Biochemist: The target is pyridoxamine 5'-phosphate oxidase from Geodermatophilaceae.

Target sequence: MPTTDPDRRHEALVREDCLRLLATTAIGRLAYTQAALPVVRPVSFSLDGDEVLIPATPGSPLLGAVRGSVVAFEADAYDAIARTGWTVTVIGPSRVLGGLPRPDLCLIAVHQGLVRGWRTCAPPLG

Starting minibinder: DSFFNFSSNSRELARFRARIMAKLRRNAEEAARRGSEEERRNPEMKMRMFEEFFDAMEEEIRRRQ

Predicted complex (target, then binder):
């Protein structure tokens, strides 16, 4: 959420609106800890039930960091001319789903434990 | 060990693929009706990425048979 723009209003989004907005974007960001450092990576995703599903490759350093850890997933859209947009963050425990037929492909699941979102709006006319 | 075990069960993968792709297709169709170019492009791109992921999975199952 862009909180550094003093002439814009921010409105909290309910969970249903957050999930609806996530469906409109292609790429999100997964934030996690790797070797005691915060790391953020762009990821593709889909929503399924109470989870965010993220395809990944086994060689990715991402896999070592997401086995049981609580992580954050974020997606957003922003119109730089209007200075309006939205952000949605999902925070929850993560895991690598086993039993896939391709050892060189993986699927990561992040539980939709906390779903928070904000919309940045233009000021009221007047 | 959760709700996915696809290593030996092509039916389970096919059902999972169908569920995910149906959601992505609905989103793409909704975007196509009234979306801007970007709003149409994003759901289509996401659908294509997941199609490739699932194609690779199903190819491996077929290869094992």

Structural biologist: All structures and binding effects here are computed predictions, not experimental measurements.

Biochemist: Would F3->D with F53->H hurt the binder's hold on the target?

Structural biologist: No, it should help. In the binder's loop, F3 only grazes target R95, whereas D3 forms a salt bridge with R67 and a hydrogen bond to the V96 backbone. Neighboring F4 gains backbone bonds to target V96 and G98. In helix 2, H53 keeps the phenylalanine's contacts with target P55 and L107, loses L105, and bonds to the C106 backbone. Either polar substitution could be responsible, and this becomes the parent.

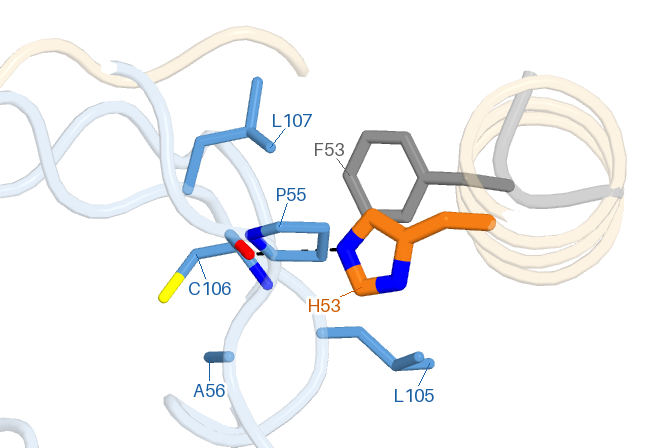
F53->H beside target P55, C106 and L107, with the old side chain gray, the new orange and target residues blue. In every panel, a dashed line is a polar contact in that particular model; a bond that most other predictions lack is treated as absent in the text.

Biochemist: Would S2->G with M49->T be worth keeping?

Structural biologist: No, predicted binding declines sharply, with no reliable pose. Loop residue S2 only brushes target R95, while M49 in helix 2 lies against target I27 and S44. Threonine may be too short to reach them, and glycine may loosen the loop. The parent stays.

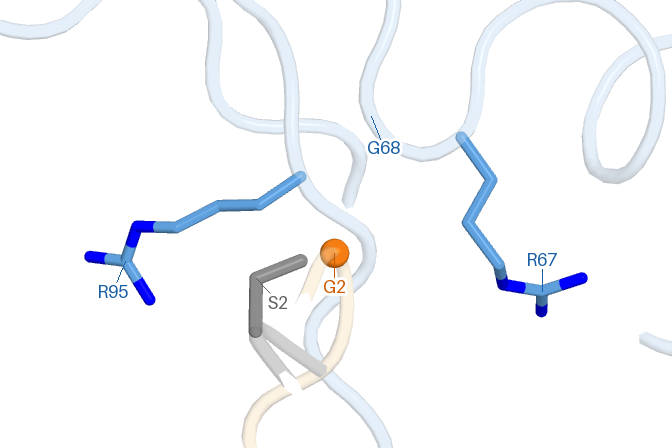
S2->G near target R67, G68 and R95.

Biochemist: Is a candidate with F4->I, N5->D and M49->T stronger or weaker?

Structural biologist: Much weaker, it seems, and its placement is uncertain. The parent's F4 and N5 touch target L97 and G99, respectively. M49->T recurs, which casts suspicion on it, but a new charge at position 5 could also disturb the loop.

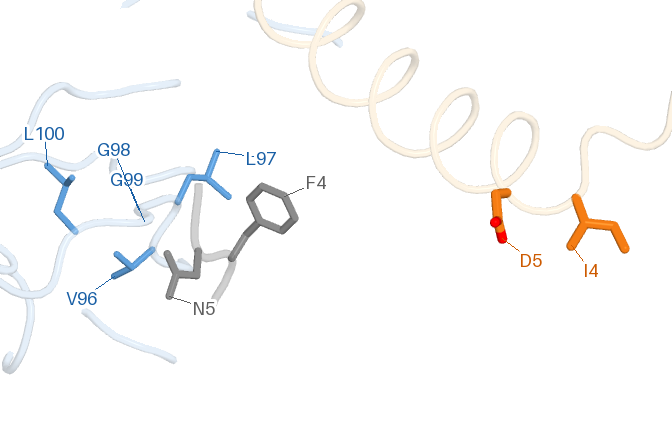
F4->I and N5->D overlaid on the parent's pose, along target V96 to L100.

Biochemist: Would S2->G with F54->L hurt?

Structural biologist: Yes, it's predicted to hurt badly, leaving no clear binding arrangement. F54 in helix 2 meets target L107, and leucine may cover it less well. S2->G also recurs, so the blame is unresolved.

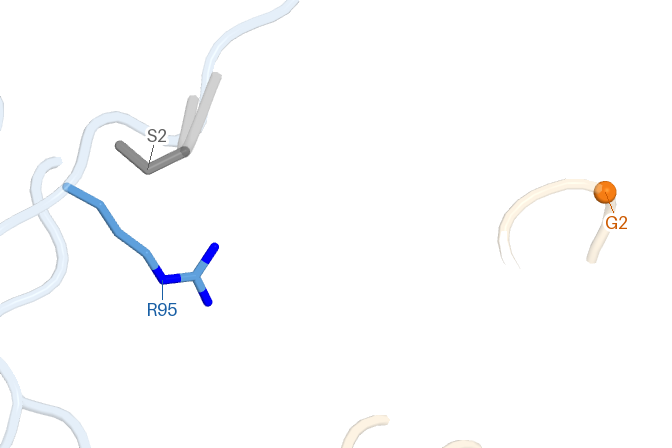
S2->G overlaid on the parent's pose, near target R95.

Biochemist: Would D3->W with H53->W be worth adopting?

Structural biologist: No, computed binding declines. W3 touches target L97 but gives up the links to R67 and V96. W53 adds contact with target L105, including a backbone hydrogen bond, yet binder F4, F50 and F54 lose interactions with V96, L53 and L107, respectively. I infer that the gains don't repay the lost salt bridge or the disturbed neighbors.

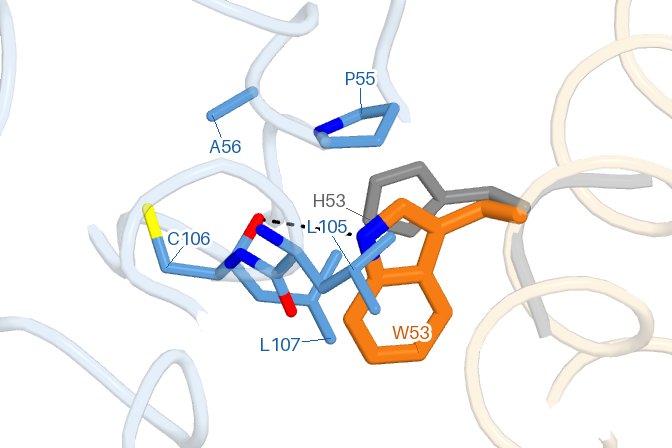
H53->W among target P55, L105, C106 and L107.

Biochemist: Do N5->F, F6->L and R19->Y make a stronger or weaker candidate?

Structural biologist: Far weaker, by prediction, without a trustworthy pose. The parent's N5 and F6 follow target L97 to G99, with F6 bonded backbone to backbone with G98. R19 in helix 1 pairs with target D48, and tyrosine cannot supply that charge, though the loop changes may matter too.

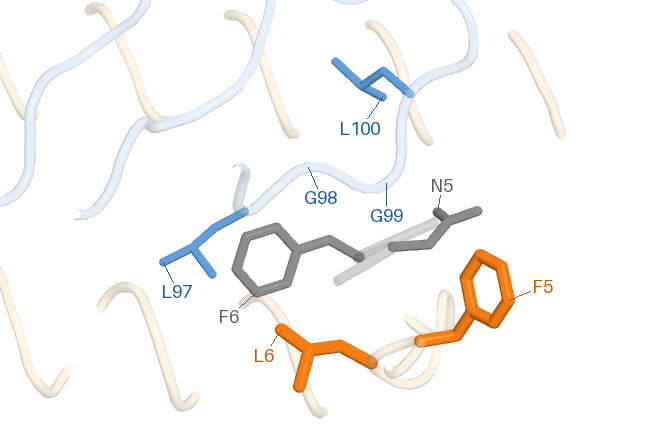
F6->L and N5->F overlaid on the parent's pose, along target L97 to L100.

Biochemist: Would K23->S, K46->L and M57->L hurt?

Structural biologist: Yes, severely, and the model cannot place the binder. K23 in helix 1 forms a salt bridge with target D48. In helix 2, K46 bonds to the target's T25 backbone and M57 touches L105. Leucine's side chain cannot donate a hydrogen bond, and serine has no charge, so either lysine's loss could be costly.

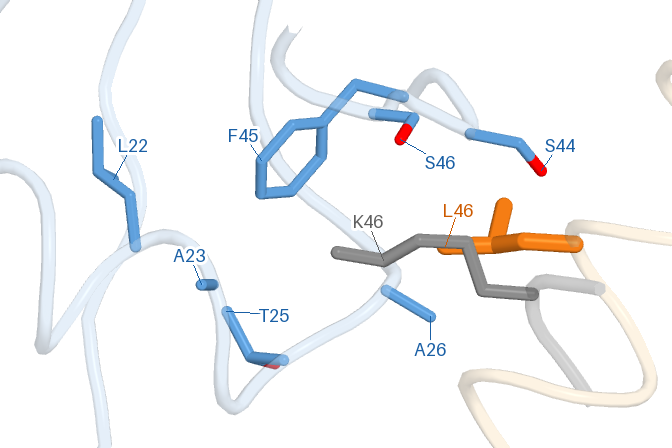
K46->L near target T25, A26 and F45.

Biochemist: Are I20->V, M49->V and R64->A worth keeping?

Structural biologist: No, expected binding falls steeply and the pose is unresolved. The parent's I20 in helix 1 meets target D48 and L53, M49 meets I27 and S44, and R64 meets P101. All are shortened, so lost reach is plausible, though I can't say where it counts.

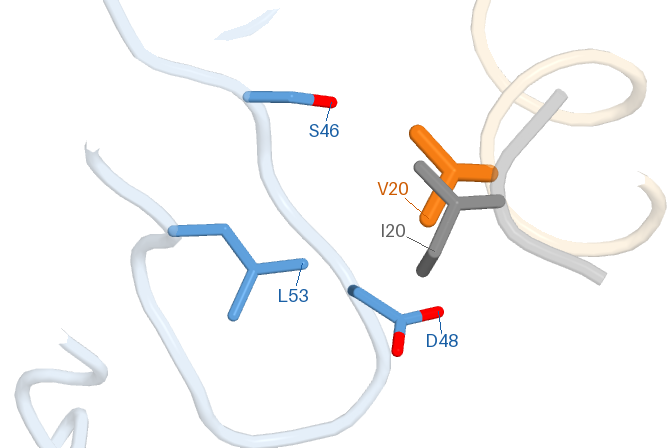
I20->V beside target S46, D48 and L53.

Biochemist: Is S2->E with R19->V stronger or weaker?

Structural biologist: Much weaker, it appears, with no dependable pose. Glutamate might suit nearby target R95, but valine cannot keep R19's salt bridge with target D48. Removing that arginine again accompanies a large loss, although position 2 remains a suspect.

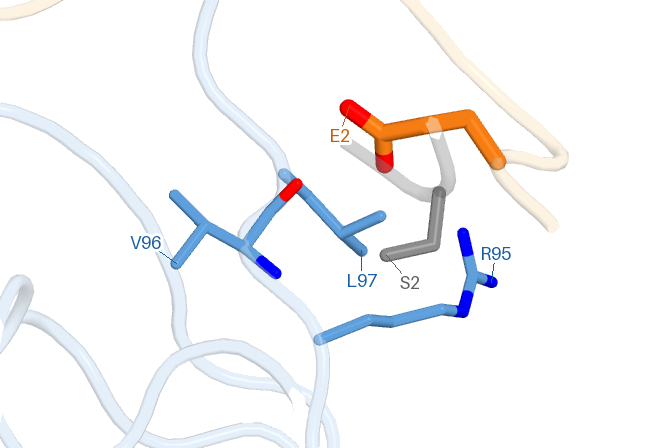
S2->E overlaid on the parent's pose, near target R95, V96 and L97.

Biochemist: Would D3->L, F16->R and R64->K hurt?

Structural biologist: Yes, heavily, according to the model, which settles on no arrangement. Leucine cannot pair with target R67 as D3 does. F16 in helix 1 rests against target L97 and L107, an oily surface probably ill suited to arginine. Lysine at 64, by target P101, is chemically the mildest change.

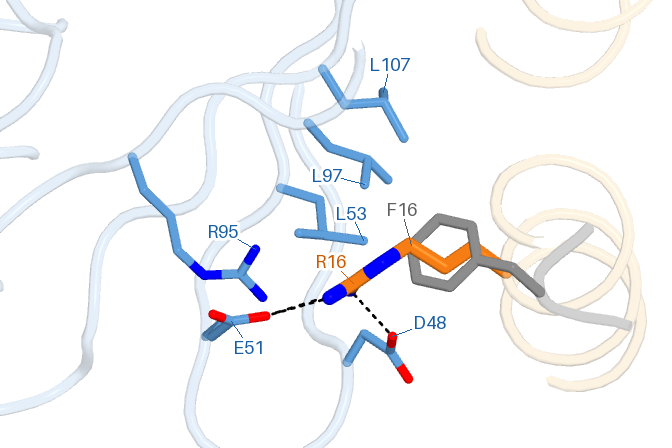
F16->R near target D48, L53, L97 and L107.

Biochemist: Would F16->K with F50->A be worth adopting?

Structural biologist: No, predicted binding drops greatly, and the pose is uncertain. Position 16 again brings charge to the target's leucines. F50 in helix 2 spans target F45, S46, L53 and P55, so alanine would probably leave a cavity.

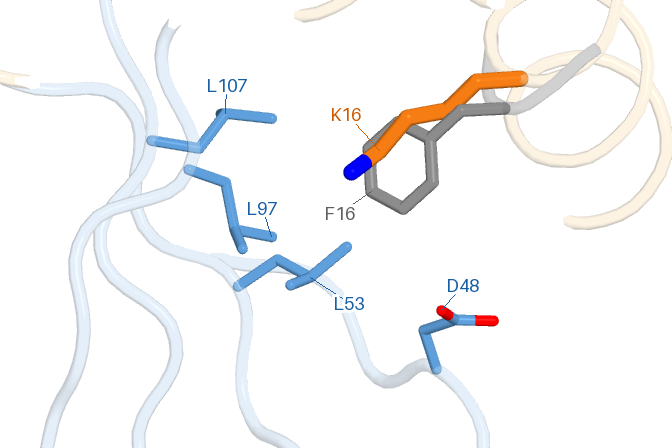
F16->K overlaid on the parent's pose, near target L53, L97 and L107.

Biochemist: Do F4->I, N27->D and A56->L make a stronger or weaker candidate?

Structural biologist: Much stronger, it seems, and it becomes the parent. I4 preserves the L97 contact and backbone bonds to target V96 and G98, so isoleucine can be accommodated despite its earlier showing. D27 in helix 1 settles against target A23, which asparagine only skims. L56 in helix 2 offers target L105 more nonpolar surface than alanine, a plausible benefit. Binder L24 and E60 gain contacts with target S46 and P101, while K23 loses its D48 salt bridge. No single substitution can take the credit.

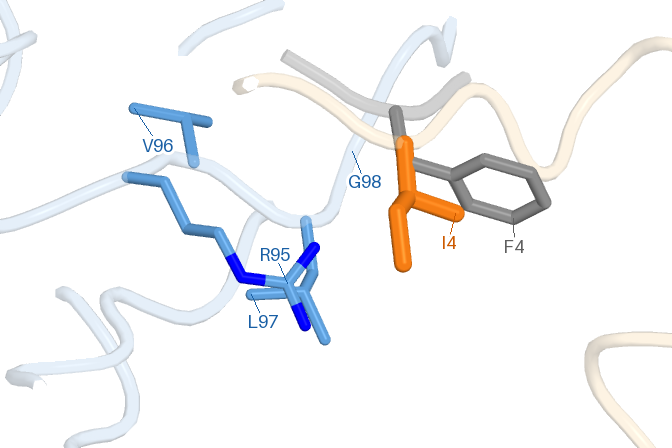
F4->I beside target V96, L97 and G98.

Biochemist: Would S7->A with P43->A hurt?

Structural biologist: No, it should actually help, and both carry forward. Loop residue A7 stays against target L100 but loses serine's bond to the G99 backbone. P43 only grazes target A23, and A43 has no lasting contact, while binder E39 now reaches target T24. The contacts hardly explain the gain, but replacing proline may steady helix 2.

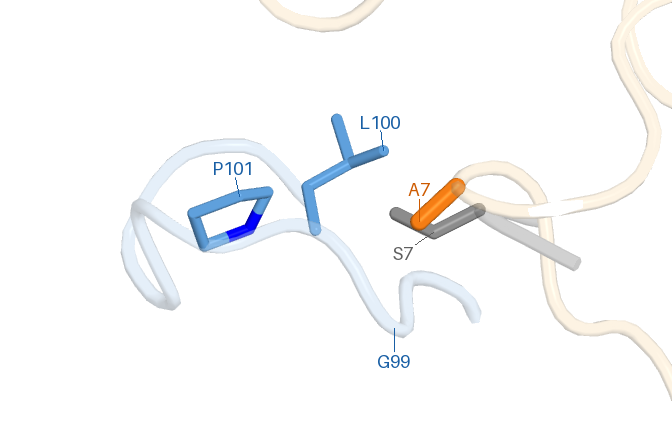
S7->A near target G99, L100 and P101.

Biochemist: Are K23->I, E39->Q and I61->P worth keeping?

Structural biologist: No, modelled binding declines drastically, without a credible pose. K23 now only brushes the target, while E39 touches target T24 and I61 touches L100. Proline at 61 probably disrupts the end of helix 2, though the other substitutions aren't cleared.

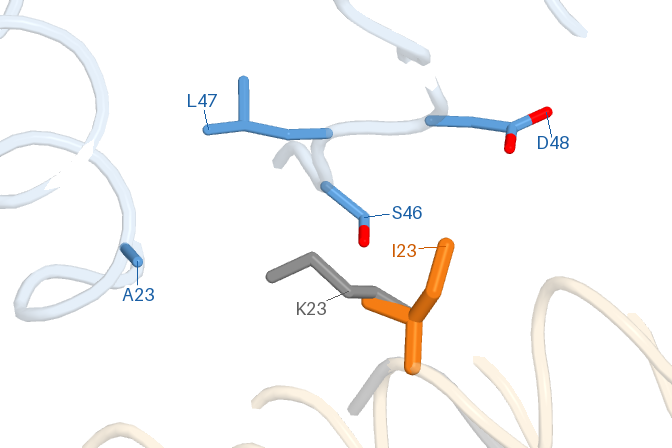
K23->I near target A23, S46, L47 and D48.

Biochemist: Is the candidate with I20->N, N42->Q and E60->D stronger or weaker?

Structural biologist: Far weaker, by prediction, and not reliably placed. Asparagine at 20 puts a polar group by target L53. In helix 2, N42 bonds to the target's T24 backbone, and E60 lies along L100, P101, R102 and L105. Lengthening the former or shortening the latter could spoil those fits.

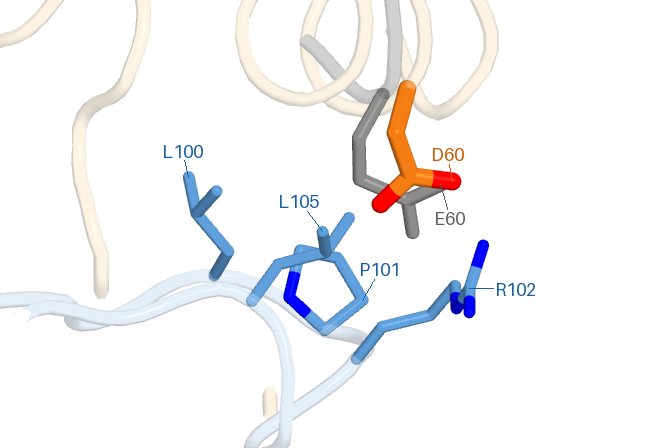
E60->D overlaid on the parent's pose, near target L100, P101, R102 and L105.

Biochemist: Would F16->L, I20->V and K23->R hurt?

Structural biologist: No, they're expected to help, and all are kept. L16 and V20 remain nonpolar but only lightly touch the surface around target L53, where their predecessors sit firmly. R23 meets target L47 more closely than lysine does, and binder R19 gains contact with D48. Smaller side chains may let helix 1 settle better, but that is an inference.

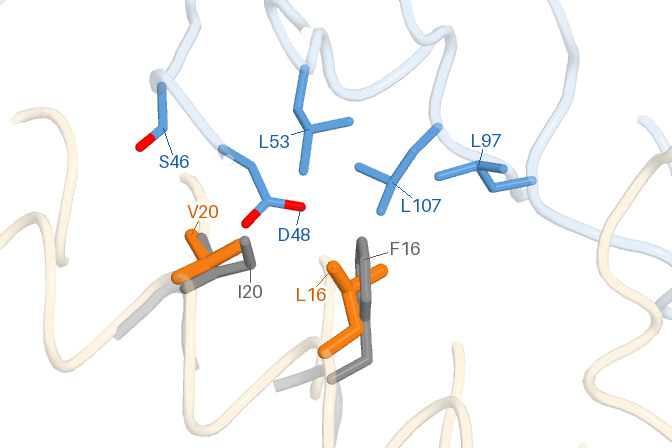
F16->L and I20->V near target S46, D48, L53, L97 and L107.

Biochemist: Which design is best overall?

Structural biologist: That last candidate, predicted to bind far better than the start, with a confidently modelled interface.

Final sequence: DSDINFASNSRELARLRARVMARLRRDAEEAARRGSEEERRNAEMKMRMFEEHFDLMEEEIRRRQ

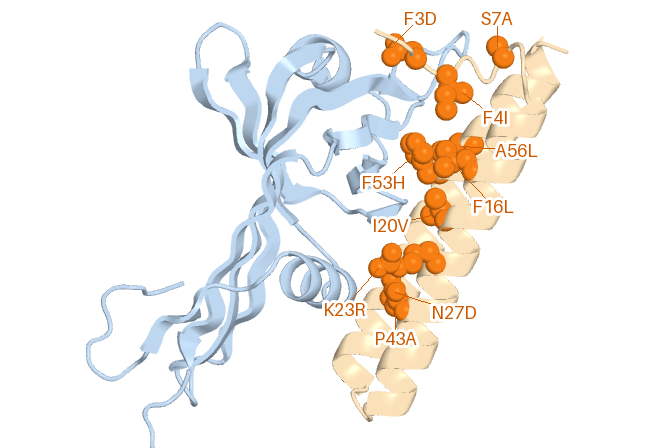
The final complex, with the target pale blue, the binder pale orange and side chains changed from the start as orange spheres.

Biochemist: What does this target want from a binder?

Structural biologist: The predictions favor a loop running along target V96 to L100, with a backbone bond to G98, nonpolar side chains at binder positions 4, 6 and 7, and aspartate at 3 facing target R67. In helix 1, they favor R19 paired with target D48, R23 against L47, and modest nonpolar residues at 16 and 20.

Helix 2 carries much of the interface. Binder N42, K46 and H53 bond to the target backbone at T24, T25 and C106. M49 reaches target S44, F50 covers the patch around F45 and L53, and F54, L56, M57 and I61 supply nonpolar surface for target L100, L105 and L107. Binder E60 lies along target L100 to R102.

The predictions argue against charge at 16, shortening 49 or 50, removing the charges at 3 and 19, replacing S2, and proline at 61. Each of those comes with other substitutions, so these warnings are provisional.